Reading the interface of a minibinder with a PTS EIIA domain

The surface this binder covers combines a partly hydrophobic helix, neighboring strand residues, and loops with charged side chains and exposed backbone. It belongs to the PTS EIIA type-2 domain-containing protein from Candidatus Schekmanbacteria. All structures and outcomes here come from computer predictions, with nothing measured.

The target sequence: MFSQFLFEDQVYLDLKAKNSFGCFLEMLRCLEDSKIIKDKAPILTALMTREELEPTSVGCNIAFPHARTFQLEKPILIIGRSKEGIDFYSRDGKKINFVFMLLFPRKFNELYLELVGEIMRFLSNSALLDCLQKINTPEELITLIKEIEKNMEKGFLN

The starting 65-residue minibinder: MPTPDQKAKLFIALALVENGEPERALRLLAELVEEDPALRPIREAFEEGVRTGRFRPFHRLVFGQ

Modelled complex:
């Protein structure tokens, strides 16, 4: 389902950023360099504004930043990994090892709601981080996600 | 601790507020609490967030501290 918006050139397995601002900049710069987006500046601003008001850390060392943009006709999902961890300023001091960033068009509000729910349900899988840590290539990551997604056909994982 | 399905619905409620549909979001929260009364503190924090614009207390309850 949501994996239809994920491709190998949207997976960055060695993020260097140390904090959330650097993380968004690094990921968006990669997208801009690849011509997937035209201008990272308004998207970076939207992500940072949302992060300041409401943290997007969702537990298990995972963050789910998301923003709407006029630059896209279809949603894209960008996945990043940091071995050393990224500070998203959570109160418990835990750092983020995986970032699932969703960029979504300013249209199709009902699809946006469905996709946010699907991704959040996927990220609530208690064994997900262990599986994600074991992958070594973007292709392996996408294959793993598609397999977990298939197992969620009934809607939810325990 | 909310189940994965409950977390998905709580994030949809946040997205509804962000889309300018807080009444839909509050109805979703009411349905969740009717099904699981243990979520009442989460609903109360959500309602405060709608009123004040501050959702950090809600976030802490849903994802732990």
């Amino acid at each position: 389902m949501f994996s239809q918006f994920l491709f190998e050139d949207q997976v960055y397995l060695d993020l260097k950023a140390k904090n959330s601002f650097g993380c968004f900049l690094e990921m968006l710069r990669c997208l801009e360099d690849s011509k997937i987006i035209k201008d990272k500046a308004p998207i970076l601003t939207a992500l940072m504004t949302r992060e300041e008001l409401e943290p997007t850390s969702v537990g298990c060392n995972i963050a789910f930043p998301h923003a709407r943009t006029f630059q896209l006709e279809k949603p894209i999902l960008i996945i990043g990994r940091s071995k050393e961890g990224i500070d998203f300023y959570s109160r418990d001091g835990k750092k983020i090892n995986f970032v699932f960033m969703l960029l979504f068009p300013r249209k199709f509000n009902e699809l946006y709601l469905e996709l946010v729910g699907e991704i959040m349900r996927f990220l609530s899988n208690s064994a997900l981080l262990d599986c994600l840590q074991k992958i070594n290539t973007p292709e392996e990551l996408i294959t793993l996600i598609k397999e977990i997604e298939k197992n969620m056909e009934k809607g939810f994982l325990n | 601790m909310p189940t994965p399905d409950q977390k998905a619905k709580l994030f949809i409620a946040l997205a509804l507020v962000e889309n300018g549909e807080p009444e839909r979001a509050l109805r979703l929260l009411a349905e969740l609490v009717e099904e699981d009364p243990a979520l009442r503190p989460i609903r109360e924090a959500f309602e405060e967030g709608v009123r004040t614009g501050r959702f950090r207390p809600f976030h802490r309850l849903v994802f732990g501290q």

In the binder's first helix, D5 grazes target R121 and F156, while K7 rests on target M120. Is D5E/K7F predicted to bind better than the starting design, worse, or the same? Far worse. E5 forms a salt bridge with target R121, but F7 hardly reaches the target, and binder F63 loses target M120. Poorer packing may outweigh the new charge pair, though neither change is tested alone.

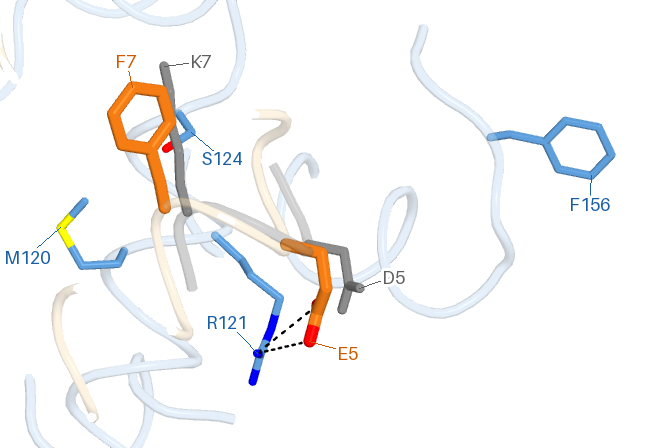
D5E/K7F near target M120, R121, S124 and F156, with old side chains gray, new ones orange and target residues blue. The close-ups each come from a single predicted structure, whose polar contacts are dashed; the description keeps to bonds found in a majority of the models.

In the binder's fourth helix, R56 and H59 lie against target P55 and hydrogen-bond to target backbone, R56 at E52 and H59 at P55 and S57. Is predicted binding increased, decreased or unchanged by R56T/H59R? Increased, making this the running best. Binder T56 hydrogen-bonds to target E54 and touches target R91. R59 keeps the backbone bonds and meets target E54, despite the nearby positive charge of target R50. Engaging that glutamate plausibly helps, but the credit cannot be divided.

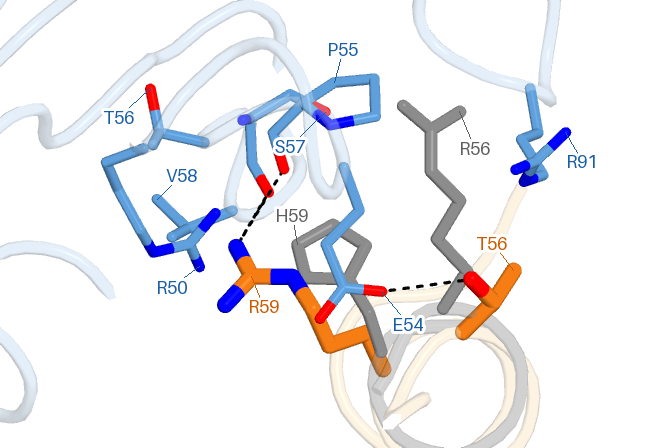
R56T/H59R with target R50, E54, P55, S57 and R91.

Binder L16, in the first helix, sits against target L113. Would you keep L16D or drop it? Drop it; predicted binding suffers greatly. The design has no reliable bound position, so its contacts cannot be read. A carboxylate is probably a poor partner for a hydrophobic leucine.

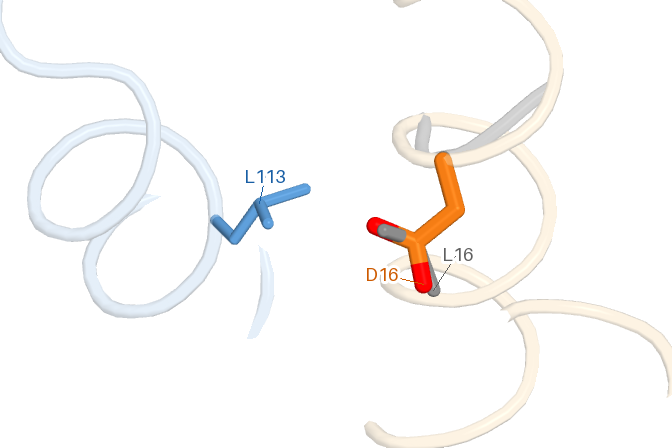
L16D overlaid on the earlier design's pose, beside target L113.

On the same helix, binder E18 forms a salt bridge with target R50. Is E18N expected to increase affinity? No; a large decrease is expected. The shorter, neutral asparagine only brushes that arginine, and binder I12 loses target L113. The missing charge pair is the likeliest cause.

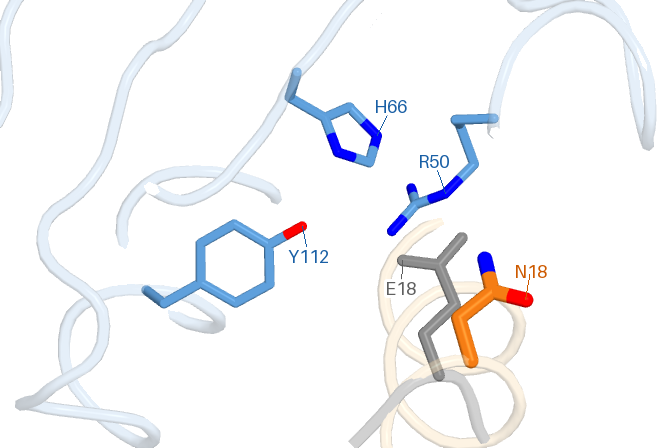
E18N with target R50, H66 and Y112.

Binder A15, also in the first helix, just reaches target Y112, L113 and V116. Is A15V modelled as better than the running best, worse, or the same? Better, and it is carried forward. Valine settles against target Y112 and L113, apparently filling spare hydrophobic space. Binder E18 also gains a hydrogen bond to target H66, and binder N19 meets target F108.

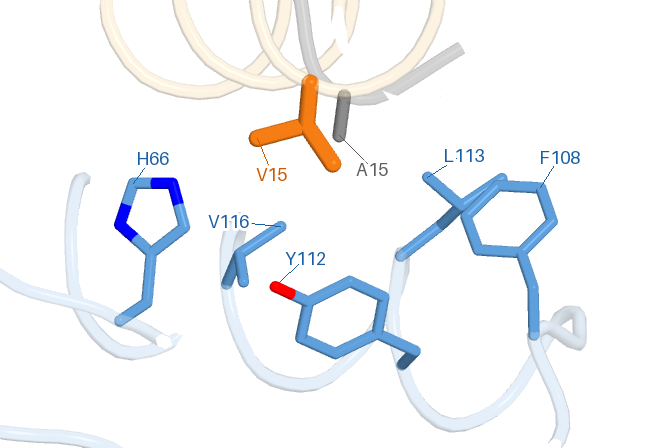
A15V among target H66, F108, Y112, L113 and V116.

Near the binder's two ends, P4 contacts target S124 and loop residue G64 skims target D92. Does P4M/G64N leave predicted binding increased, decreased or unchanged? About unchanged, so the running best stands. Methionine extends to target N125 and M152 as well, while N64 remains marginal. Extra contact at this edge seems to add little.

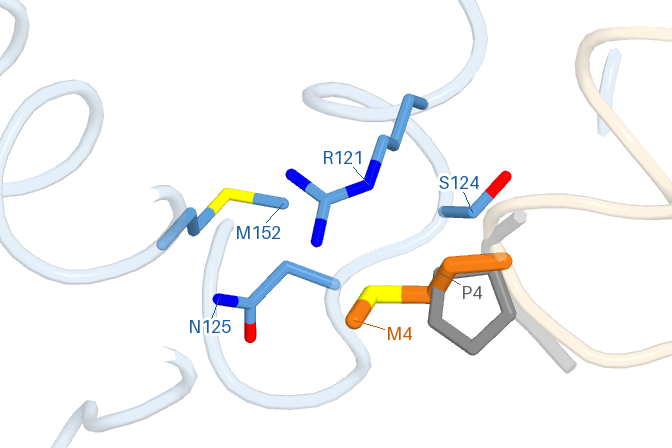
P4M with target R121, S124, N125 and M152.

Binder L16 covers target L113, and R24, in the binder's second helix, forms a salt bridge with target E110. Would you keep or drop L16R/R24S? Drop it; computed binding weakens. R16 still touches the leucine, but S24 makes no lasting contact, and binder N19 loses its hydrogen bond to target R68. Either change could be responsible.

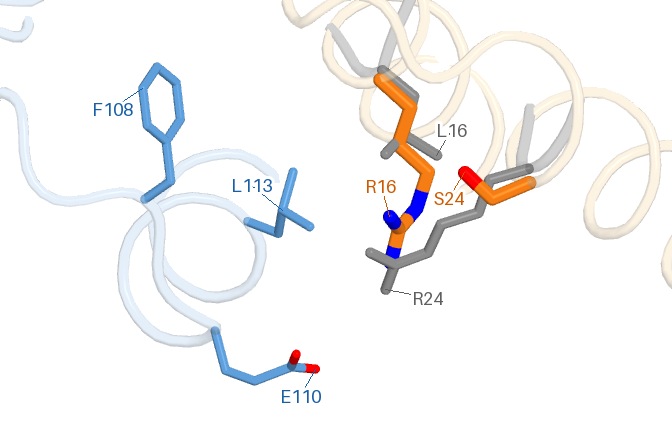
L16R/R24S near target F108, E110 and L113.

Binder F11, in the first helix, nestles among target F64, H66, V116 and M120, while binder L16 meets target L113. Should F11W/L16Q raise affinity? No; a steep fall is predicted. Tryptophan adds target T56 and V58 and hydrogen-bonds to target H66, and Q16 stays on the leucine. However, binder N19 loses target R68 and F108. The larger ring may shift the helix, or glutamine may be too polar for its partner.

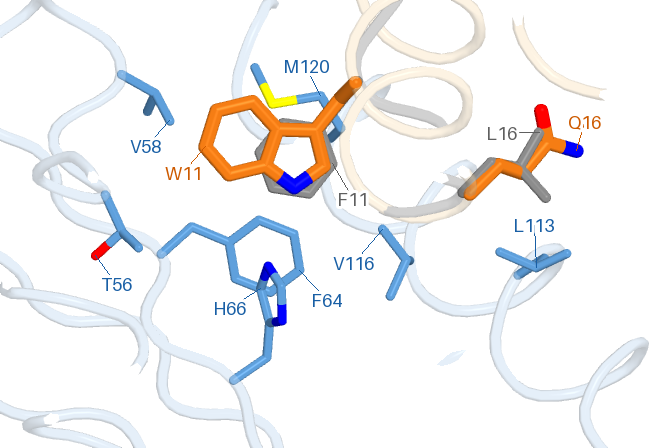
F11W/L16Q with target V58, F64, H66, L113, V116 and M120.

Binder A8 faces G117 and R121 on the target helix. Is A8Q predicted to be better, worse or the same for binding? Worse. Glutamine touches the same residues, so the contacts alone give no explanation. Glycine lets helices approach closely, which may leave little room for a longer side chain.

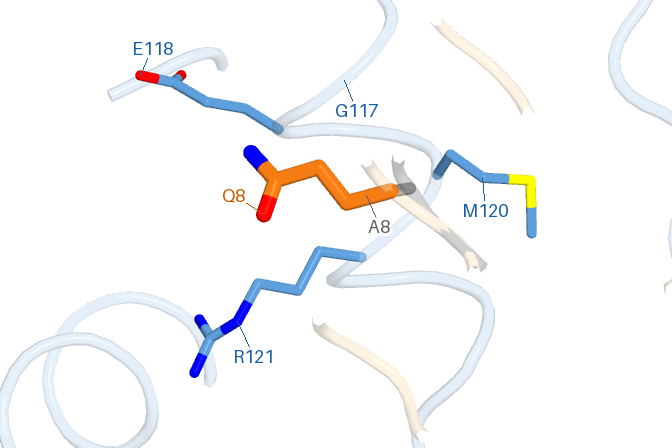
A8Q opposite target G117, E118, M120 and R121.

In the running best, binder D5 now forms a salt bridge with target R121. Is modelled binding increased, decreased or unchanged with D5P? Decreased. Proline only grazes target R121 and F156. Losing the charge probably matters, and proline may also constrain the start of the helix.

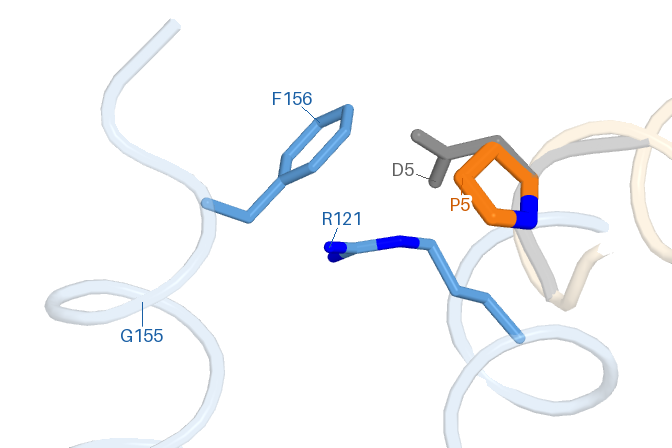
D5P beside target R121, G155 and F156.

Late in the first helix, binder N19 hydrogen-bonds to target R68 and touches target F108. Would you keep N19E or drop it? Keep it; predicted binding improves, giving a new running best. Glutamate forms a salt bridge with target R68 and lies against target Y112. A full negative charge likely suits the arginine better than a neutral amide does.

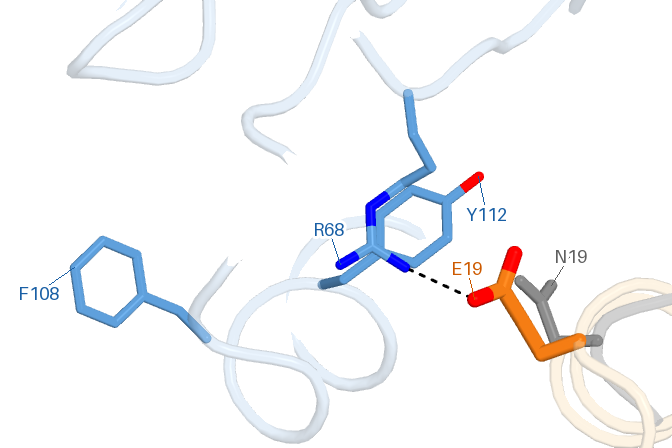
N19E with target R68, F108 and Y112.

Binder A8 still sits against target G117 and R121. Is A8I expected to strengthen binding? No; a large loss is expected. Isoleucine contacts target M120 and R121, while binder P4, D5 and I12 lose their respective interactions with target S124, R121 and G117. As with glutamine, size is the likely problem, and branching near the backbone may wedge the helices apart.

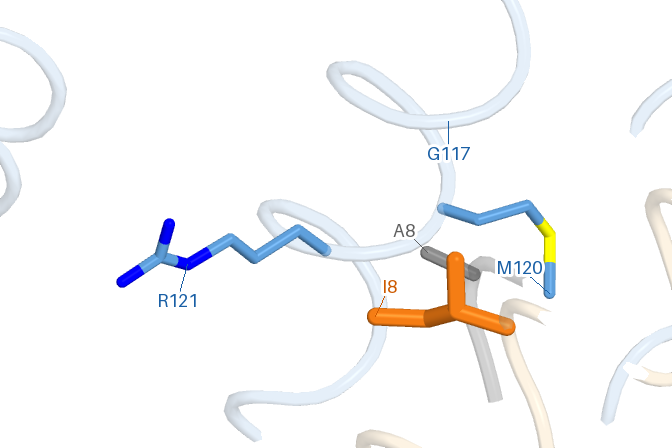
A8I opposite target G117, M120 and R121.

Binder R59 touches target E54 and bonds to the backbone of target P55 and S57, while binder F63 covers target V58 and M120. Is R59A/F63P computed to bind better, worse or the same? Far worse. A59 hardly reaches the target, P63 has no stable contact, and binder F55 and T56 lose their hydrogen bonds to target E54. Both side chains may be missed, and proline may distort the fourth helix.

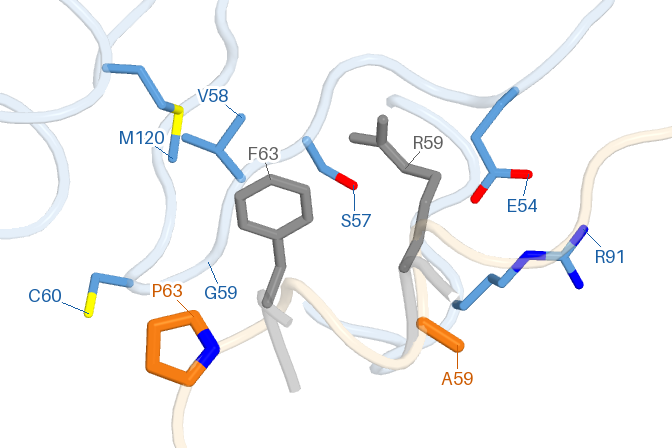
R59A/F63P near target E54, S57, V58, R91 and M120.

Binder V15 fits against target Y112, L113 and V116. Is predicted binding increased, decreased or unchanged by V15I? Essentially unchanged, so valine stays. Isoleucine additionally reaches target H66, but binder F11 loses that contact, which suggests an even trade.

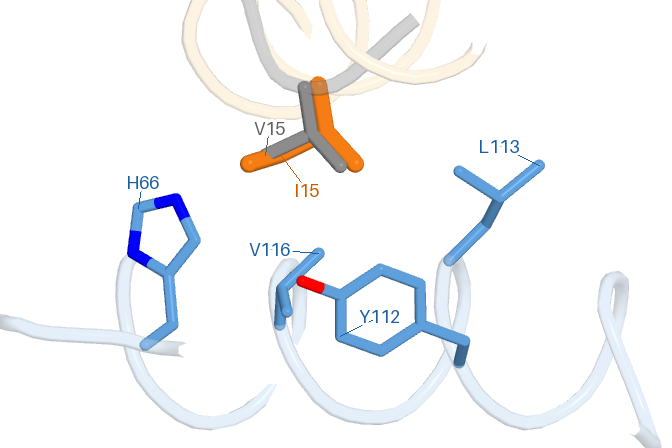
V15I among target H66, Y112, L113 and V116.

Binder L16 remains against target L113. Would you keep or drop L16R on its own? Drop it; modelled binding suffers. Arginine retains the contact and even adds a salt bridge with target E110, so no lost contact accounts for the result. Together with the aspartate and glutamine designs, this suggests that the position prefers a nonpolar side chain.

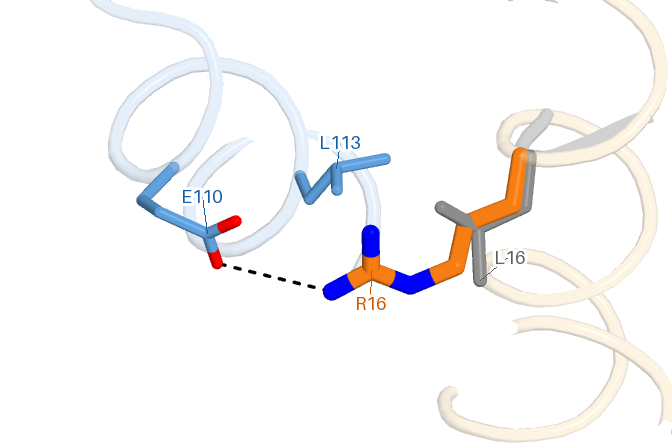
L16R beside target E110 and L113.

Binder E18 pairs with target R50 and hydrogen-bonds to target H66, and binder F63 spans target V58 and M120. Is E18I/F63I expected to increase affinity? No; a sharp decrease is expected. I18 touches the arginine but makes neither polar bond, I63 loses the methionine, and the first helix sheds contacts with target Y112 and L113. The result echoes E18N, although removing the aromatic ring may contribute too.

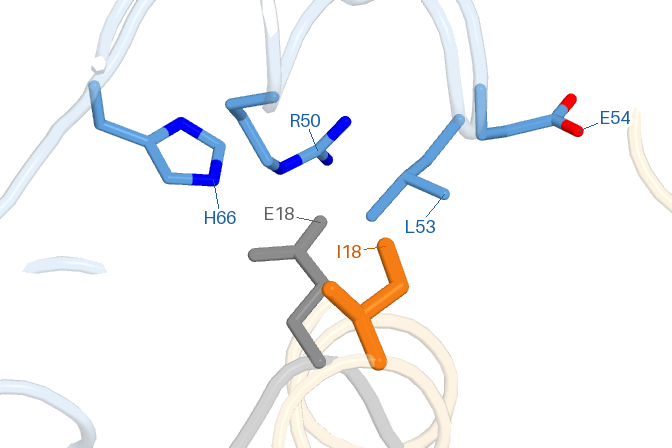
E18I with target R50, L53, E54 and H66.

Binder R59 bonds to the backbone of target P55 and S57, close to positively charged target R50. Is R59W predicted to bind better, worse or the same? About the same, so arginine stays. Tryptophan preserves those bonds, removes the like charge and contacts target E54, T56 and V58. Binder F55 and T56 lose backbone hydrogen bonds to target E54, perhaps cancelling the gains.

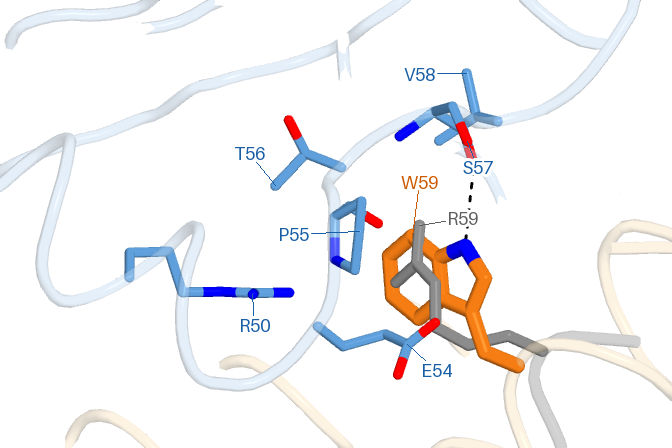
R59W with target R50, E54, P55, T56, S57 and V58.

Binder R24 holds its salt bridge with target E110. Does R24V leave computed binding increased, decreased or unchanged? Greatly decreased. Valine finds no consistent partner, which points to the lost charge pair. L16R/R24S also loses that pair, and the contacts do not explain why it suffers less.

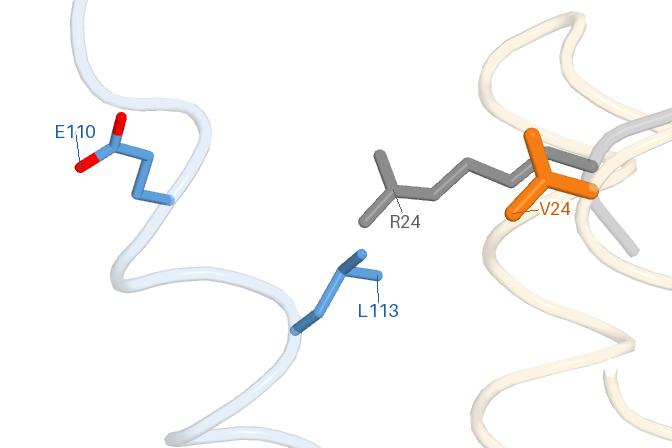
R24V near target E110 and L113.

Binder A8 presents its methyl group to target G117 and R121. Would you keep A8R or drop it? Drop it; predicted binding declines. Arginine keeps both contacts, but binder D5 loses its salt bridge with target R121. Crowding again seems likely, since polar, hydrophobic and charged replacements all fare worse than alanine.

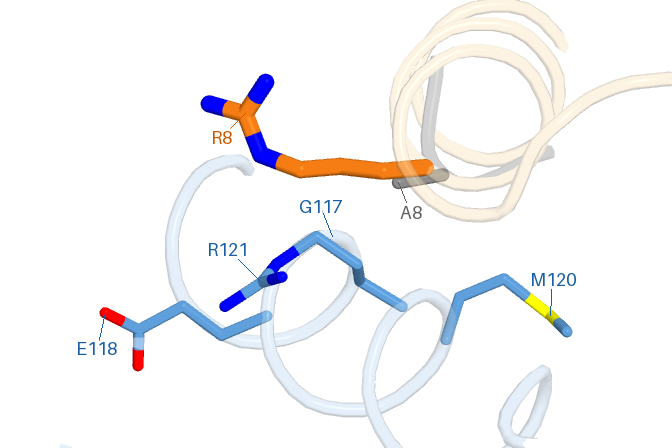
A8R opposite target G117, E118, M120 and R121.

The best design overall carries A15V/N19E/R56T/H59R. It is predicted to bind far better than the starting design, with a confidently modelled interface.

Its sequence: MPTPDQKAKLFIALVLVEEGEPERALRLLAELVEEDPALRPIREAFEEGVRTGRFTPFRRLVFGQ

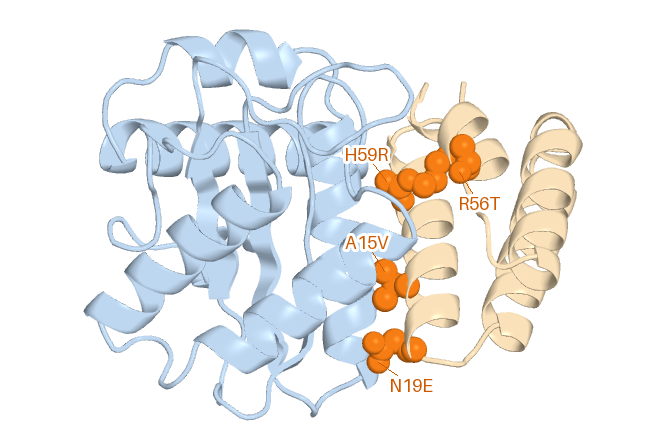
The final complex, with the target pale blue, the binder pale orange and the changed side chains as orange spheres.

The predictions favor a binder whose first helix lays a hydrophobic face, made of F11, I12, valine or isoleucine at 15, and L16, across target Y112, L113, V116 and M120. A small alanine at binder position 8 suits the close approach to target G117. Around this face they favor complementary charges: binder D5, E18 and E19 for target R121, R50 and R68, respectively, and binder R24 for target E110.

On the binder's fourth helix, the favored designs have T56 hydrogen-bonding to target E54, a donor such as arginine or tryptophan at 59 for the target loop's backbone, and F63 over target V58 and M120. The evidence for positions 56 and 63 comes only from paired changes. The predictions discourage bulk at binder position 8, charge at 16 and removal of the salt bridges, and they show no gain from added contacts that cost neighboring residues theirs.